Designing an antibody Fv against an excisionase family DNA-binding protein

The target is an excisionase family DNA-binding protein from Bacteria candidate phyla: MATAKPHKVLAAGDVAKLLGVSYQYIDKLAQEGKLPFQQTSSGRIFLEEDVMAFKRKRDQKAKRDPRIKLRRRAKQG

The starting Fv, with VH and VL each numbered sequentially: VH: QVQLVQSGAEVRKPGASVKVSCKASGDTSSIYFISWVRQAPGQGLEWMGSILMTLGLPAYAQKFQGRVTITADESTSTAYMELSSLRSEDTAIYYCARFELTPRKMDSWGKGTLVTVSS VL: DIQMTQSPSTLSASIGDRVTITCRASEGISKLVAWYQQKPGKAPKLLIYKASNLQSGAPSRFSGSGSGTDFTLTISSLQPDDFATYYCQQTFNGPATFGGGTKLEIK

Predicted complex (target, then binder):
């Protein structure tokens, strides 16, 4: 058997802290299918790996929003 | 390798309950769920619910909420599915399957348990 | 709930044919789809996970593709052993919704 590290499972509150958003926003992301989860009797659980992937995509998109670049050009021109 | 051994076939009358077991053996080093999937004669696969084995936390499909109870005994690596208020349309093969969160695959299935509900 | 719409429901094909089966998710699910083969009287067998990863032991003639909402399973050259029913499954929010199935029959 190859060595494997345990994967961390997060509750919605932990995800909210990690992403810097409200608990209600995590529920919205889950309901809209934007953040993978598994429903349990104690609420939604998330894999930390999936949450970190979402965070990286969000942070990269915020830096490269084409609408911000297009607005700057339109004001100058 | 993981093997899933299910309990034997059951016959029940309408209104009764049935409880099916699923024992996992082999490598348990990853986070996984035991999922329950049924298949009525000539029909497709229908997910009923699952349980996170390490925490004993179940999840249920909306259709089965209130009739199905999924539990786990982590010390024996065994999951149980109990379906109550049985009807003839509950006649099906009930599979358990192991879902691994990483890499998010369901590659180990039990052989199925036939549950027949007849008057 | 995320619904998986699978097509066609029945497909007739000959040995040697290239076969394509499709699955559409009601919402974006990234690449988190699995494909299964099921023969009569047997449990489903995993073929593809995360859209395009071939399960260990699955024949290399099976491949998967797609992202977002549209996914395909392809058999490059159909063999006698491939006549079966195929299911897709979304694994985006855990192991849940299956497609309705595609029965692959000999022509």
């Amino acid at each position: 058997m190859a060595t494997a590290k345990p994967h961390k499972v997060l509750a919605a509150g932990d995800v909210a802290k990690l992403l810097g958003v409200s608990y209600q926003y995590i529920d919205k992301l889950a309901q809209e299918g934007k953040l993978p989860f598994q429903q349990t009797s104690s609420g939604r659980i998330f894999l930390e790996e999936d949450v970190m992937a979402f965070k990286r995509k969000r942070d990269q998109k915020a830096k490269r929003d084409p609408r911000i670049k297009l607005r700057r050009r339109a004001k100058q021109g | 390798q993981v093997q899933l051994v299910q309990s034997g076939a059951e016959v029940r009358k309408p209104g009764a309950s049935v409880k099916v077991s699923c024992k996992a053996s082999g490598d348990t080093s990853s986070i996984y769920f035991i999922s329950w999937v049924r298949q009525a004669p000539g029909q497709g696969l229908e997910w009923m619910g699952s349980i996170l084995m390490t925490l004993g936390l179940p999840a249920y499909a909306q259709k089965f909420q209130g009739r199905v109870t999924i539990t786990a005994d982590e010390s024996t690596s065994t999951a149980y599915m109990e379906l109550s208020s049985l009807r003839s349309e509950d006649t099906a093969i009930y599979y358990c399957a192991r879902f691994e969160l990483t890499p998010r695959k369901m590659d180990s299935w039990g052989k199925g348990t036939l549950v027949t509900v007849s008057s | 709930d995320i619904q998986m719409t699978q097509s066609p429901s029945t497909l007739s094909a000959s040995i040697g044919d290239r076969v394509t089966i499709t699955c559409r998710a009601s919402e974006g699910i990234s690449k988190l789809v699995a494909w299964y083969q099921q023969k009569p009287g047997k449990a489903p067998k995993l073929l593809i996970y995360k859209a395009s990863n071939l399960q260990s032991g699955a024949p290399s003639r099976f491949s998967g593709s797609g992202s977002g909402t549209d996914f395909t399973l392809t058999i490059s050259s159909l063999q006698p052993d491939d006549f079966a029913t195929y299911y897709c499954q979304q694994t985006f929010n855990g192991p849940a919704t299956f497609g309705g199935g595609t029965k692959l029959e000999i022509k």

All structures and binding outcomes here are computed predictions, not measurements.

1. The first design puts VH Ile31Phe/VL Gly94Val, in CDR-H1 and CDR-L3, into the starting Fv. That Fv is our baseline, and it docks too uncertainly to assign contacts to either old residue. The variant is predicted to lose affinity. Both swaps add hydrophobic bulk, but the docking remains uncertain and offers no explanation. Neither is kept.

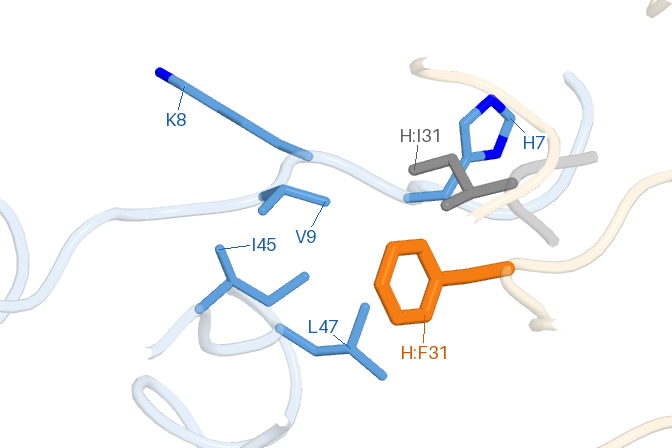
VH Ile31Phe, with the old side chain in gray, the new one in orange, and target His7, Lys8, Val9, Ile45 and Leu47 in blue. The close-ups each come from a single predicted structure, whose polar contacts are dashed; the text counts only contacts that most of the models share.

2. Next comes VH Ile31Tyr/VH Thr102His, in CDR-H1 and CDR-H3, again with no dependable contacts for the old residues. As I read the prediction, this is a non-event for binding. Adding these polar rings does not settle the Fv on the target, and the baseline stands.

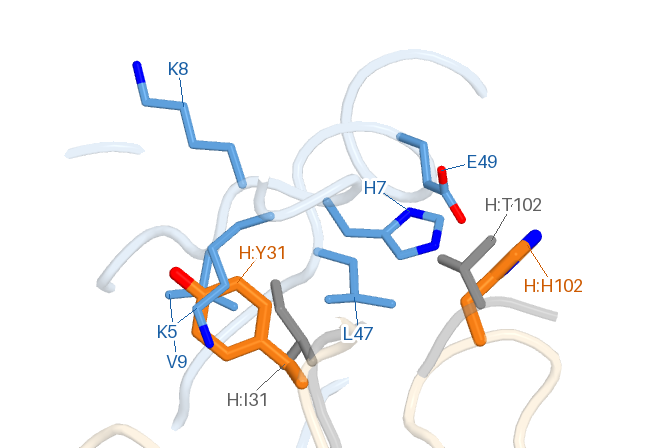
VH Ile31Tyr/VH Thr102His, shown with target Lys5, His7, Lys8, Val9, Leu47 and Glu49.

3. VH Ser29Tyr/VL Leu32Ile enlarges a small CDR-H1 residue and moves the branch point of a CDR-L1 side chain, neither with known partners. The variant is expected to associate about as readily as the baseline. Its placement is still unresolved, and both swaps are left behind.

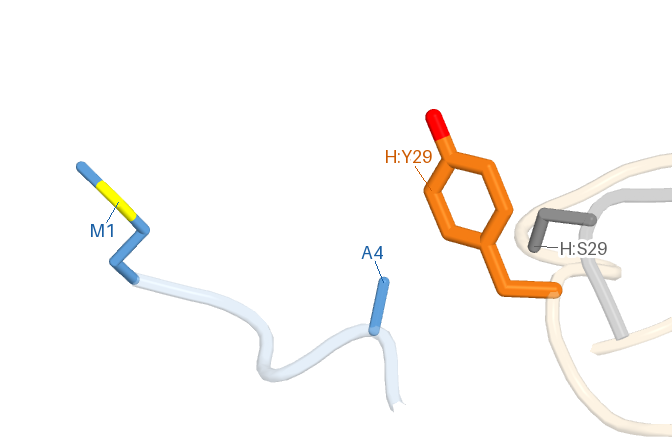
VH Ser29Tyr, shown with target Met1 and Ala4.

4. VH Phe33Tyr/VH Leu101Ile adds a hydroxyl in CDR-H1 and reshapes an aliphatic residue in CDR-H3, where the original contacts are likewise unknown. Against the baseline, the pair is predicted to make a poorer binder. With no reliable complex to inspect, I cannot say which swap costs more, or why.

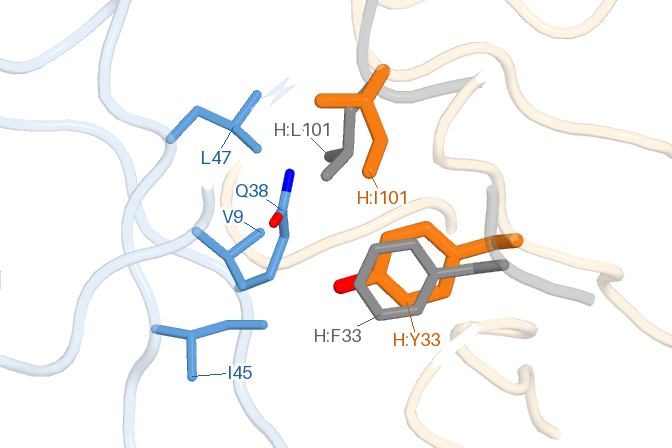
VH Phe33Tyr/VH Leu101Ile, with target Val9, Gln38, Ile45 and Leu47.

5. VL Asn93Ser/VL Ala96Gly trims two CDR-L3 residues of the still unplaced starting Fv. When you put these in, predicted affinity rises. A credible complex now emerges, with VL Ser93 against target Gln39 and VL Gly96 making no consistent contact. Smaller side chains and a more flexible backbone may let the loop settle against the target, though I cannot separate the two effects. This design becomes the baseline.

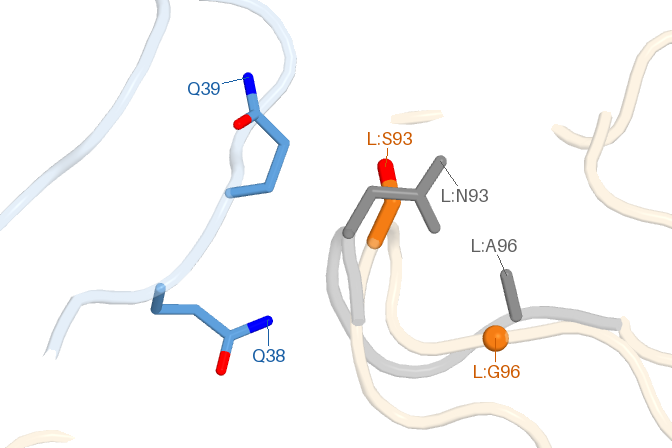
VL Asn93Ser/VL Ala96Gly with target Gln38 and Gln39, the earlier binder superposed on the variant's pose.

6. In VH Ser29Trp/VH Pro58Arg, the outgoing serine only grazes target Pro6 and His7, while the CDR-H2 proline makes a backbone hydrogen bond to target Ser41. Modelled binding resembles that of the baseline. VH Trp29 lies against target Ala2 and VH Arg58 keeps the hydrogen bond, but VH Leu57 loses its contact with target Ser42. A backbone bond can survive a change of side chain, and the packing gained may offset the packing lost. The baseline is unchanged.

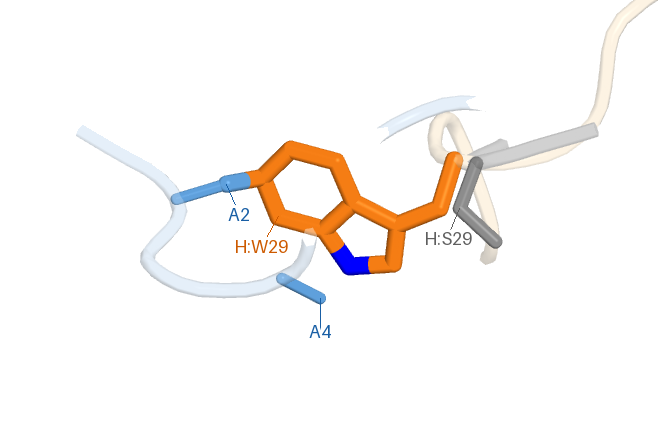
VH Ser29Trp, shown with target Ala2 and Ala4.

7. VH Ser29Phe/VH Ile31Leu changes that same lightly engaged serine, along with an isoleucine that rests on target His7, Val9 and Leu47. This variant is expected to lose affinity. It no longer docks convincingly. The largely hydrophobic patch may prefer the beta-branched shape of isoleucine, but the new phenylalanine could also be responsible. Both swaps are dropped.

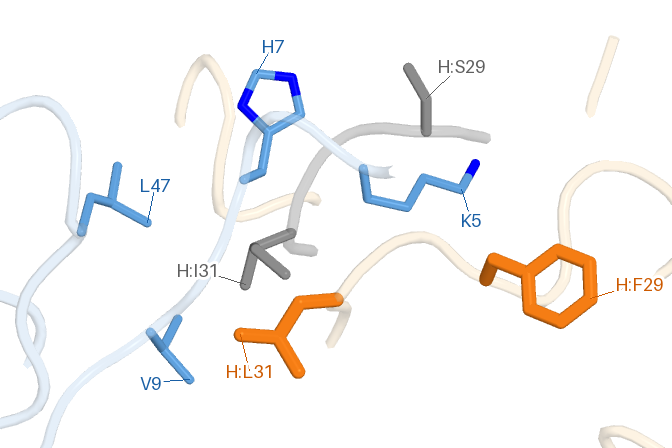
VH Ser29Phe/VH Ile31Leu, with target Lys5, His7, Val9 and Leu47.

8. VH Leu101Ile/VH Thr102Lys alters neighbors in CDR-H3, where the leucine contacts target Gln38 and Leu47 and the threonine just brushes that same Leu47. I read the prediction as a large gain for binding. VH Ile101 keeps the leucine's partners, while VH Lys102 lies along target Leu47 and forms salt bridges with target Glu49 and Asp50. Lysine suits such a site, offering methylenes to the hydrophobic surface and a positive tip to the acidic helix beside it. That is my favored explanation, although neither swap is tested alone. Both enter the baseline.

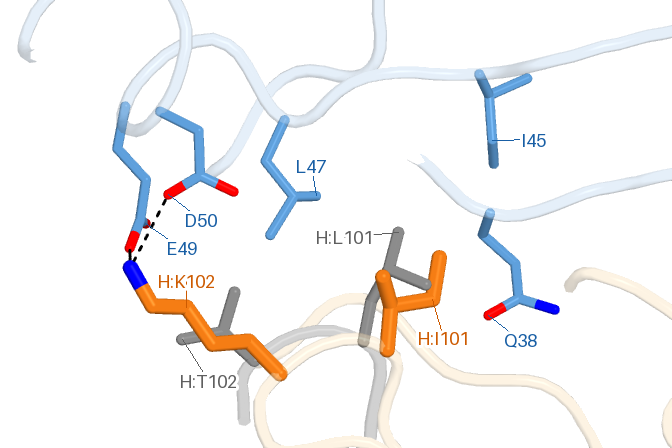
VH Leu101Ile/VH Thr102Lys, with target Gln38, Ile45, Leu47, Glu49 and Asp50.

9. VH Ile101Arg/VH Lys102Tyr revisits those positions, replacing the isoleucine on target Gln38 and Leu47 and the lysine paired with target Glu49 and Asp50. The result is predicted to be a far poorer binder than the baseline, and it has no trustworthy placement. Tyrosine cannot supply the lysine's charge, and moving the positive charge one position earlier probably puts it where aliphatic packing fits better. The baseline keeps its isoleucine and lysine.

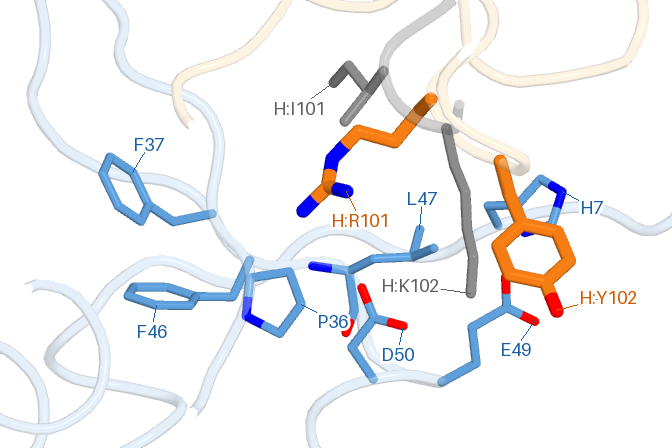
VH Ile101Arg/VH Lys102Tyr, with target residues including Pro36, Phe37, Leu47, Glu49 and Asp50.

10. VL Ser30Gln/VL Ser93Ala replaces a CDR-L1 serine with no persistent partner and the CDR-L3 serine that touches target Gln39. With these in place, computed affinity falls. VL Gln30 skims target Ala30, Gln31 and Phe37, and VL Ala93 still meets target Gln39. The contacts do not explain the loss, and neither swap is retained.

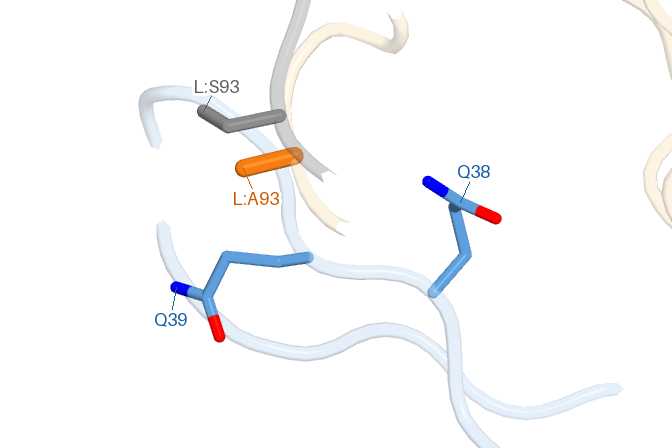
VL Ser93Ala, shown with target Gln38 and Gln39.

11. VH Ser30Tyr/VL Phe92Ser adds one ring and removes another. The old serine has only a glancing contact with target His7, whereas the phenylalanine leans on target Gln39 and makes a backbone hydrogen bond to target Gln38. Predicted binding trails the baseline by a wide margin. VH Tyr30 now rests against target His7. VL Ser92 keeps the backbone bond but gives up the packing, and neighboring VL Thr91 loses its own bond to target Gln38. I suspect the phenylalanine helps hold CDR-L3 in position. The design is set aside.

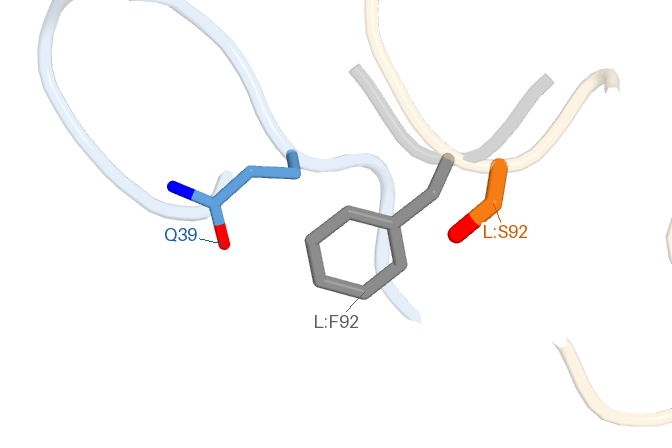
VL Phe92Ser, shown with target Gln39.

12. VH Ile31Val/VH Phe33Pro shrinks two CDR-H1 residues, the isoleucine covering target His7, Val9 and Leu47 and the phenylalanine lying against target Gln38. The prediction here is a large loss for binding. VH Val31 reaches only target His7, and although VH Pro33 still touches target Gln38, the Fv shifts. It gains contact with target Thr40 and main-chain hydrogen bonds to target Gln39 and Ser41. However, VH Leu57 leaves target Ser42, VH Lys102 comes off target Leu47, and VH Arg104 loses a hydrogen bond to target Gln38. The new bonds apparently cannot repay the lost packing, and proline may also distort the loop. The baseline stays.

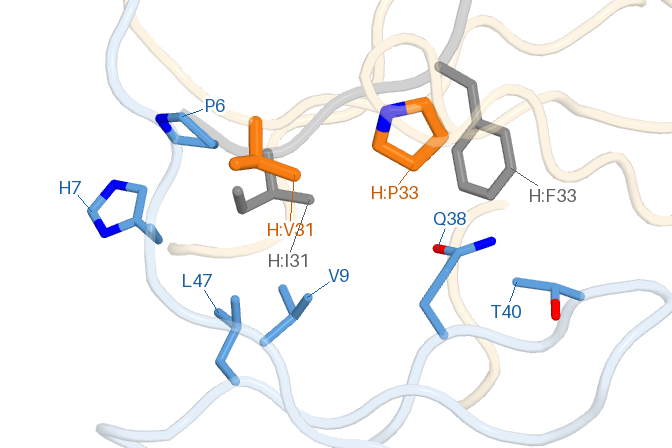
VH Ile31Val/VH Phe33Pro, with target Pro6, His7, Val9, Gln38, Thr40 and Leu47.

13. VH Phe33His/VH Leu57Arg puts polar side chains in place of the phenylalanine on target Gln38 and the CDR-H2 leucine on target Ser42. The variant is expected to associate much less readily than the baseline. In a shifted complex, VH His33 hydrogen-bonds to target Gln38 and VH Arg57 lies against target Thr40. VH Leu52 and VH Leu55 reach target Ile45, and VH Pro58 gains a main-chain bond with target Ser41. Meanwhile VH Arg104, VL Thr91 and VL Phe92 all lose their hydrogen bonds to target Gln38, so the original network around that glutamine seems worth more than its replacements. Neither swap goes forward.

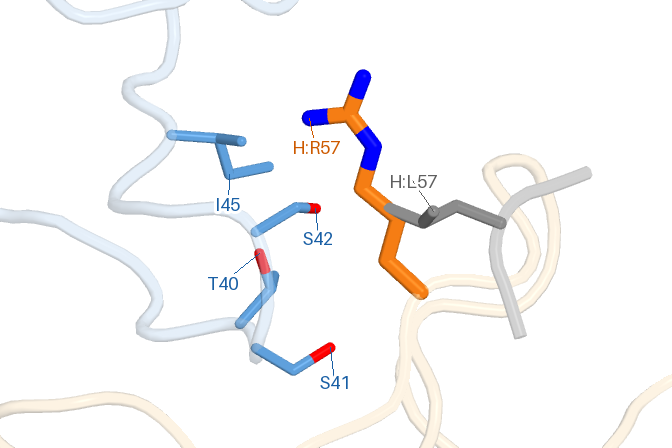
VH Leu57Arg, with target Thr40, Ser41, Ser42 and Ile45.

14. VH Phe33Tyr/VL Ser93Ala adds a hydroxyl to the ring beside target Gln38 and removes one from the serine beside target Gln39. When you make both swaps, predicted affinity drops steeply, and the docking becomes unreliable. There may be little room for an extra hydroxyl near target Gln38. Still, each swap has already appeared in a losing pair and neither alone, so I cannot divide the blame. Both are discarded.

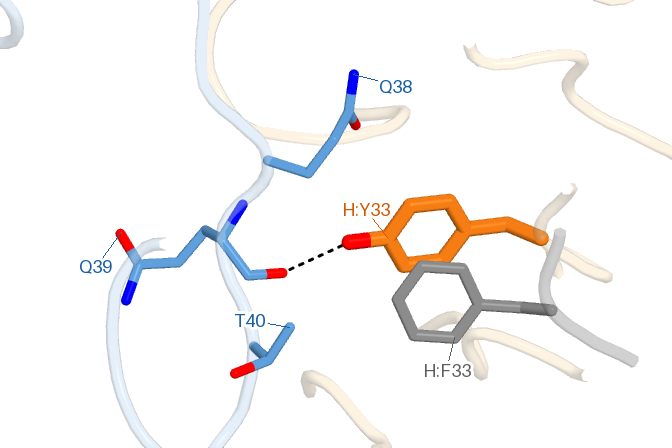
VH Phe33Tyr, shown with target Gln38, Gln39 and Thr40.

15. VH Leu57His/VH Lys102Phe substitutes rings for the leucine on target Ser42 and the lysine spanning target Leu47, Glu49 and Asp50. Against the baseline, this is predicted to leave a much weaker binder. No dependable complex emerges. Phenylalanine could in principle cover target Leu47, but it offers the carboxylates no countercharge, and the histidine may add a cost of its own. The baseline holds.

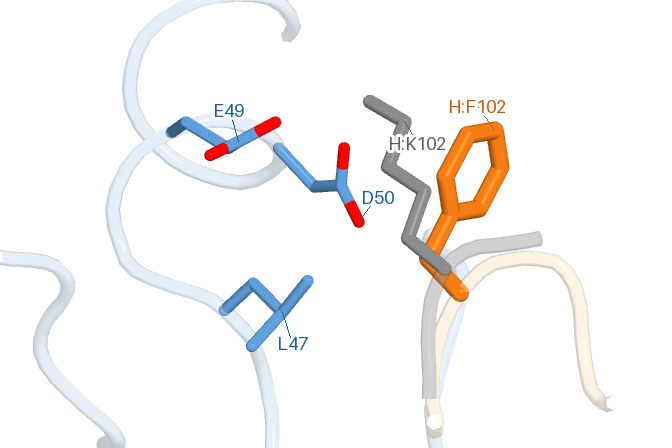
VH Lys102Phe with target Leu47, Glu49 and Asp50, the variant superposed on the baseline's pose.

16. VH Lys102Arg/VL Phe92Val conserves the charge facing target Glu49 and Asp50, and shrinks the residue whose ring meets target Gln39 and whose backbone bonds to target Gln38. Computed binding falls far short of the baseline, with no clear placement for the Fv. The broad guanidinium group may fit less well than lysine's amine, or losing the ring may be enough, as design 11 also suggests. Keeping the positive charge does not rescue this pair, and it is dropped.

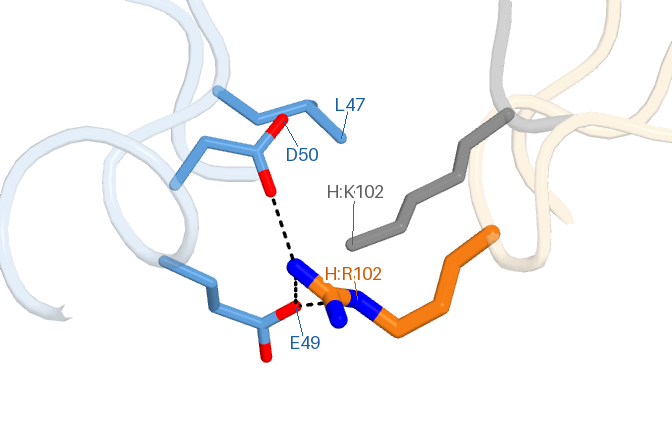
VH Lys102Arg, shown with target Leu47, Glu49 and Asp50.

17. VH Thr54Ile/VL Thr91Leu replaces two threonines with hydrophobic residues. The first, in CDR-H2, has no stable contact, and the second, in CDR-L3, makes a backbone hydrogen bond to target Gln38. The variant is predicted to gain affinity. VH Ile54 now packs against target Val9, as does neighboring VH Leu55. VL Leu91 preserves the backbone bond, and VH Phe99 comes into contact with target Gln38. Fuller burial of the valine and a closer fit around the glutamine are both plausible reasons, so the credit stays with the pair. Both swaps are kept.

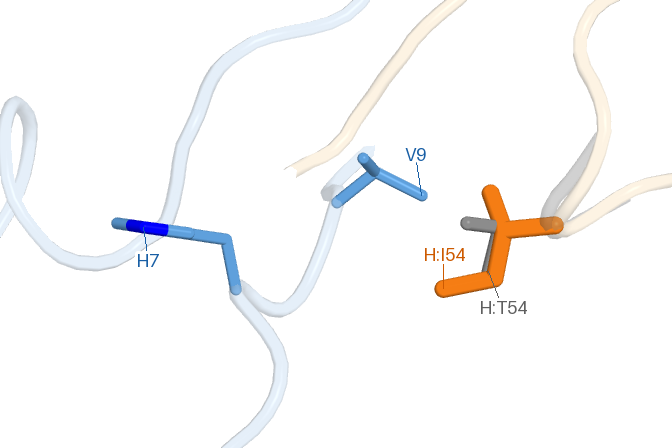
VH Thr54Ile, shown with target His7 and Val9.

Design 17 is the best overall, with a confidently modelled interface and far better predicted binding than the starting Fv. It carries VH Thr54Ile/VH Leu101Ile/VH Thr102Lys and VL Thr91Leu/VL Asn93Ser/VL Ala96Gly.

Its sequence is: VH: QVQLVQSGAEVRKPGASVKVSCKASGDTSSIYFISWVRQAPGQGLEWMGSILMILGLPAYAQKFQGRVTITADESTSTAYMELSSLRSEDTAIYYCARFEIKPRKMDSWGKGTLVTVSS VL: DIQMTQSPSTLSASIGDRVTITCRASEGISKLVAWYQQKPGKAPKLLIYKASNLQSGAPSRFSGSGSGTDFTLTISSLQPDDFATYYCQQLFSGPGTFGGGTKLEIK

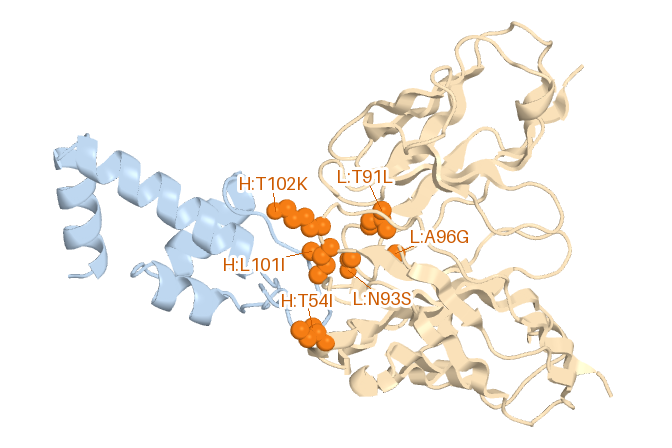
The whole final complex, with the target in pale blue, the binder in pale orange and side chains that differ from the start as orange spheres.

For this target, the predictions favor aliphatic cover over its Val9 and Leu47. VH Ile31 spans both, VH Ile54 and VH Leu55 meet the valine, and VH Ile101 meets the leucine. At the edge of that patch they favor lysine at VH 102, which packs against target Leu47 while pairing with target Glu49 and Asp50.

They also favor a close fit along the target loop from Phe37 to Ser42. Target Gln38 is the hub, flanked by VH Phe33, VH Phe99 and VH Ile101 and hydrogen-bonded by the backbones of VL Leu91 and VL Phe92. VL Phe92 also lies against target Phe37 and Gln39, VH Arg104 bonds to the backbone of target Phe37, and VH Pro58 and VH Leu57 hold target Ser41 and Ser42, respectively. The small VL Ser93 and VL Gly96 arrive together with the first credible complex and may help indirectly.

The predictions argue against replacing VH Lys102, removing the ring of VL Phe92, reshaping VH Ile31 or VH Phe33, making VH Leu57 polar, or trimming VL Ser93 to alanine. Designs with aromatics at VH 29 or VH 30 show no predicted benefit. Because every swap comes paired with another, these single-position preferences remain inferences. The favored designs add contacts while preserving the hydrophobic packing and the backbone hydrogen bonds to target Gln38.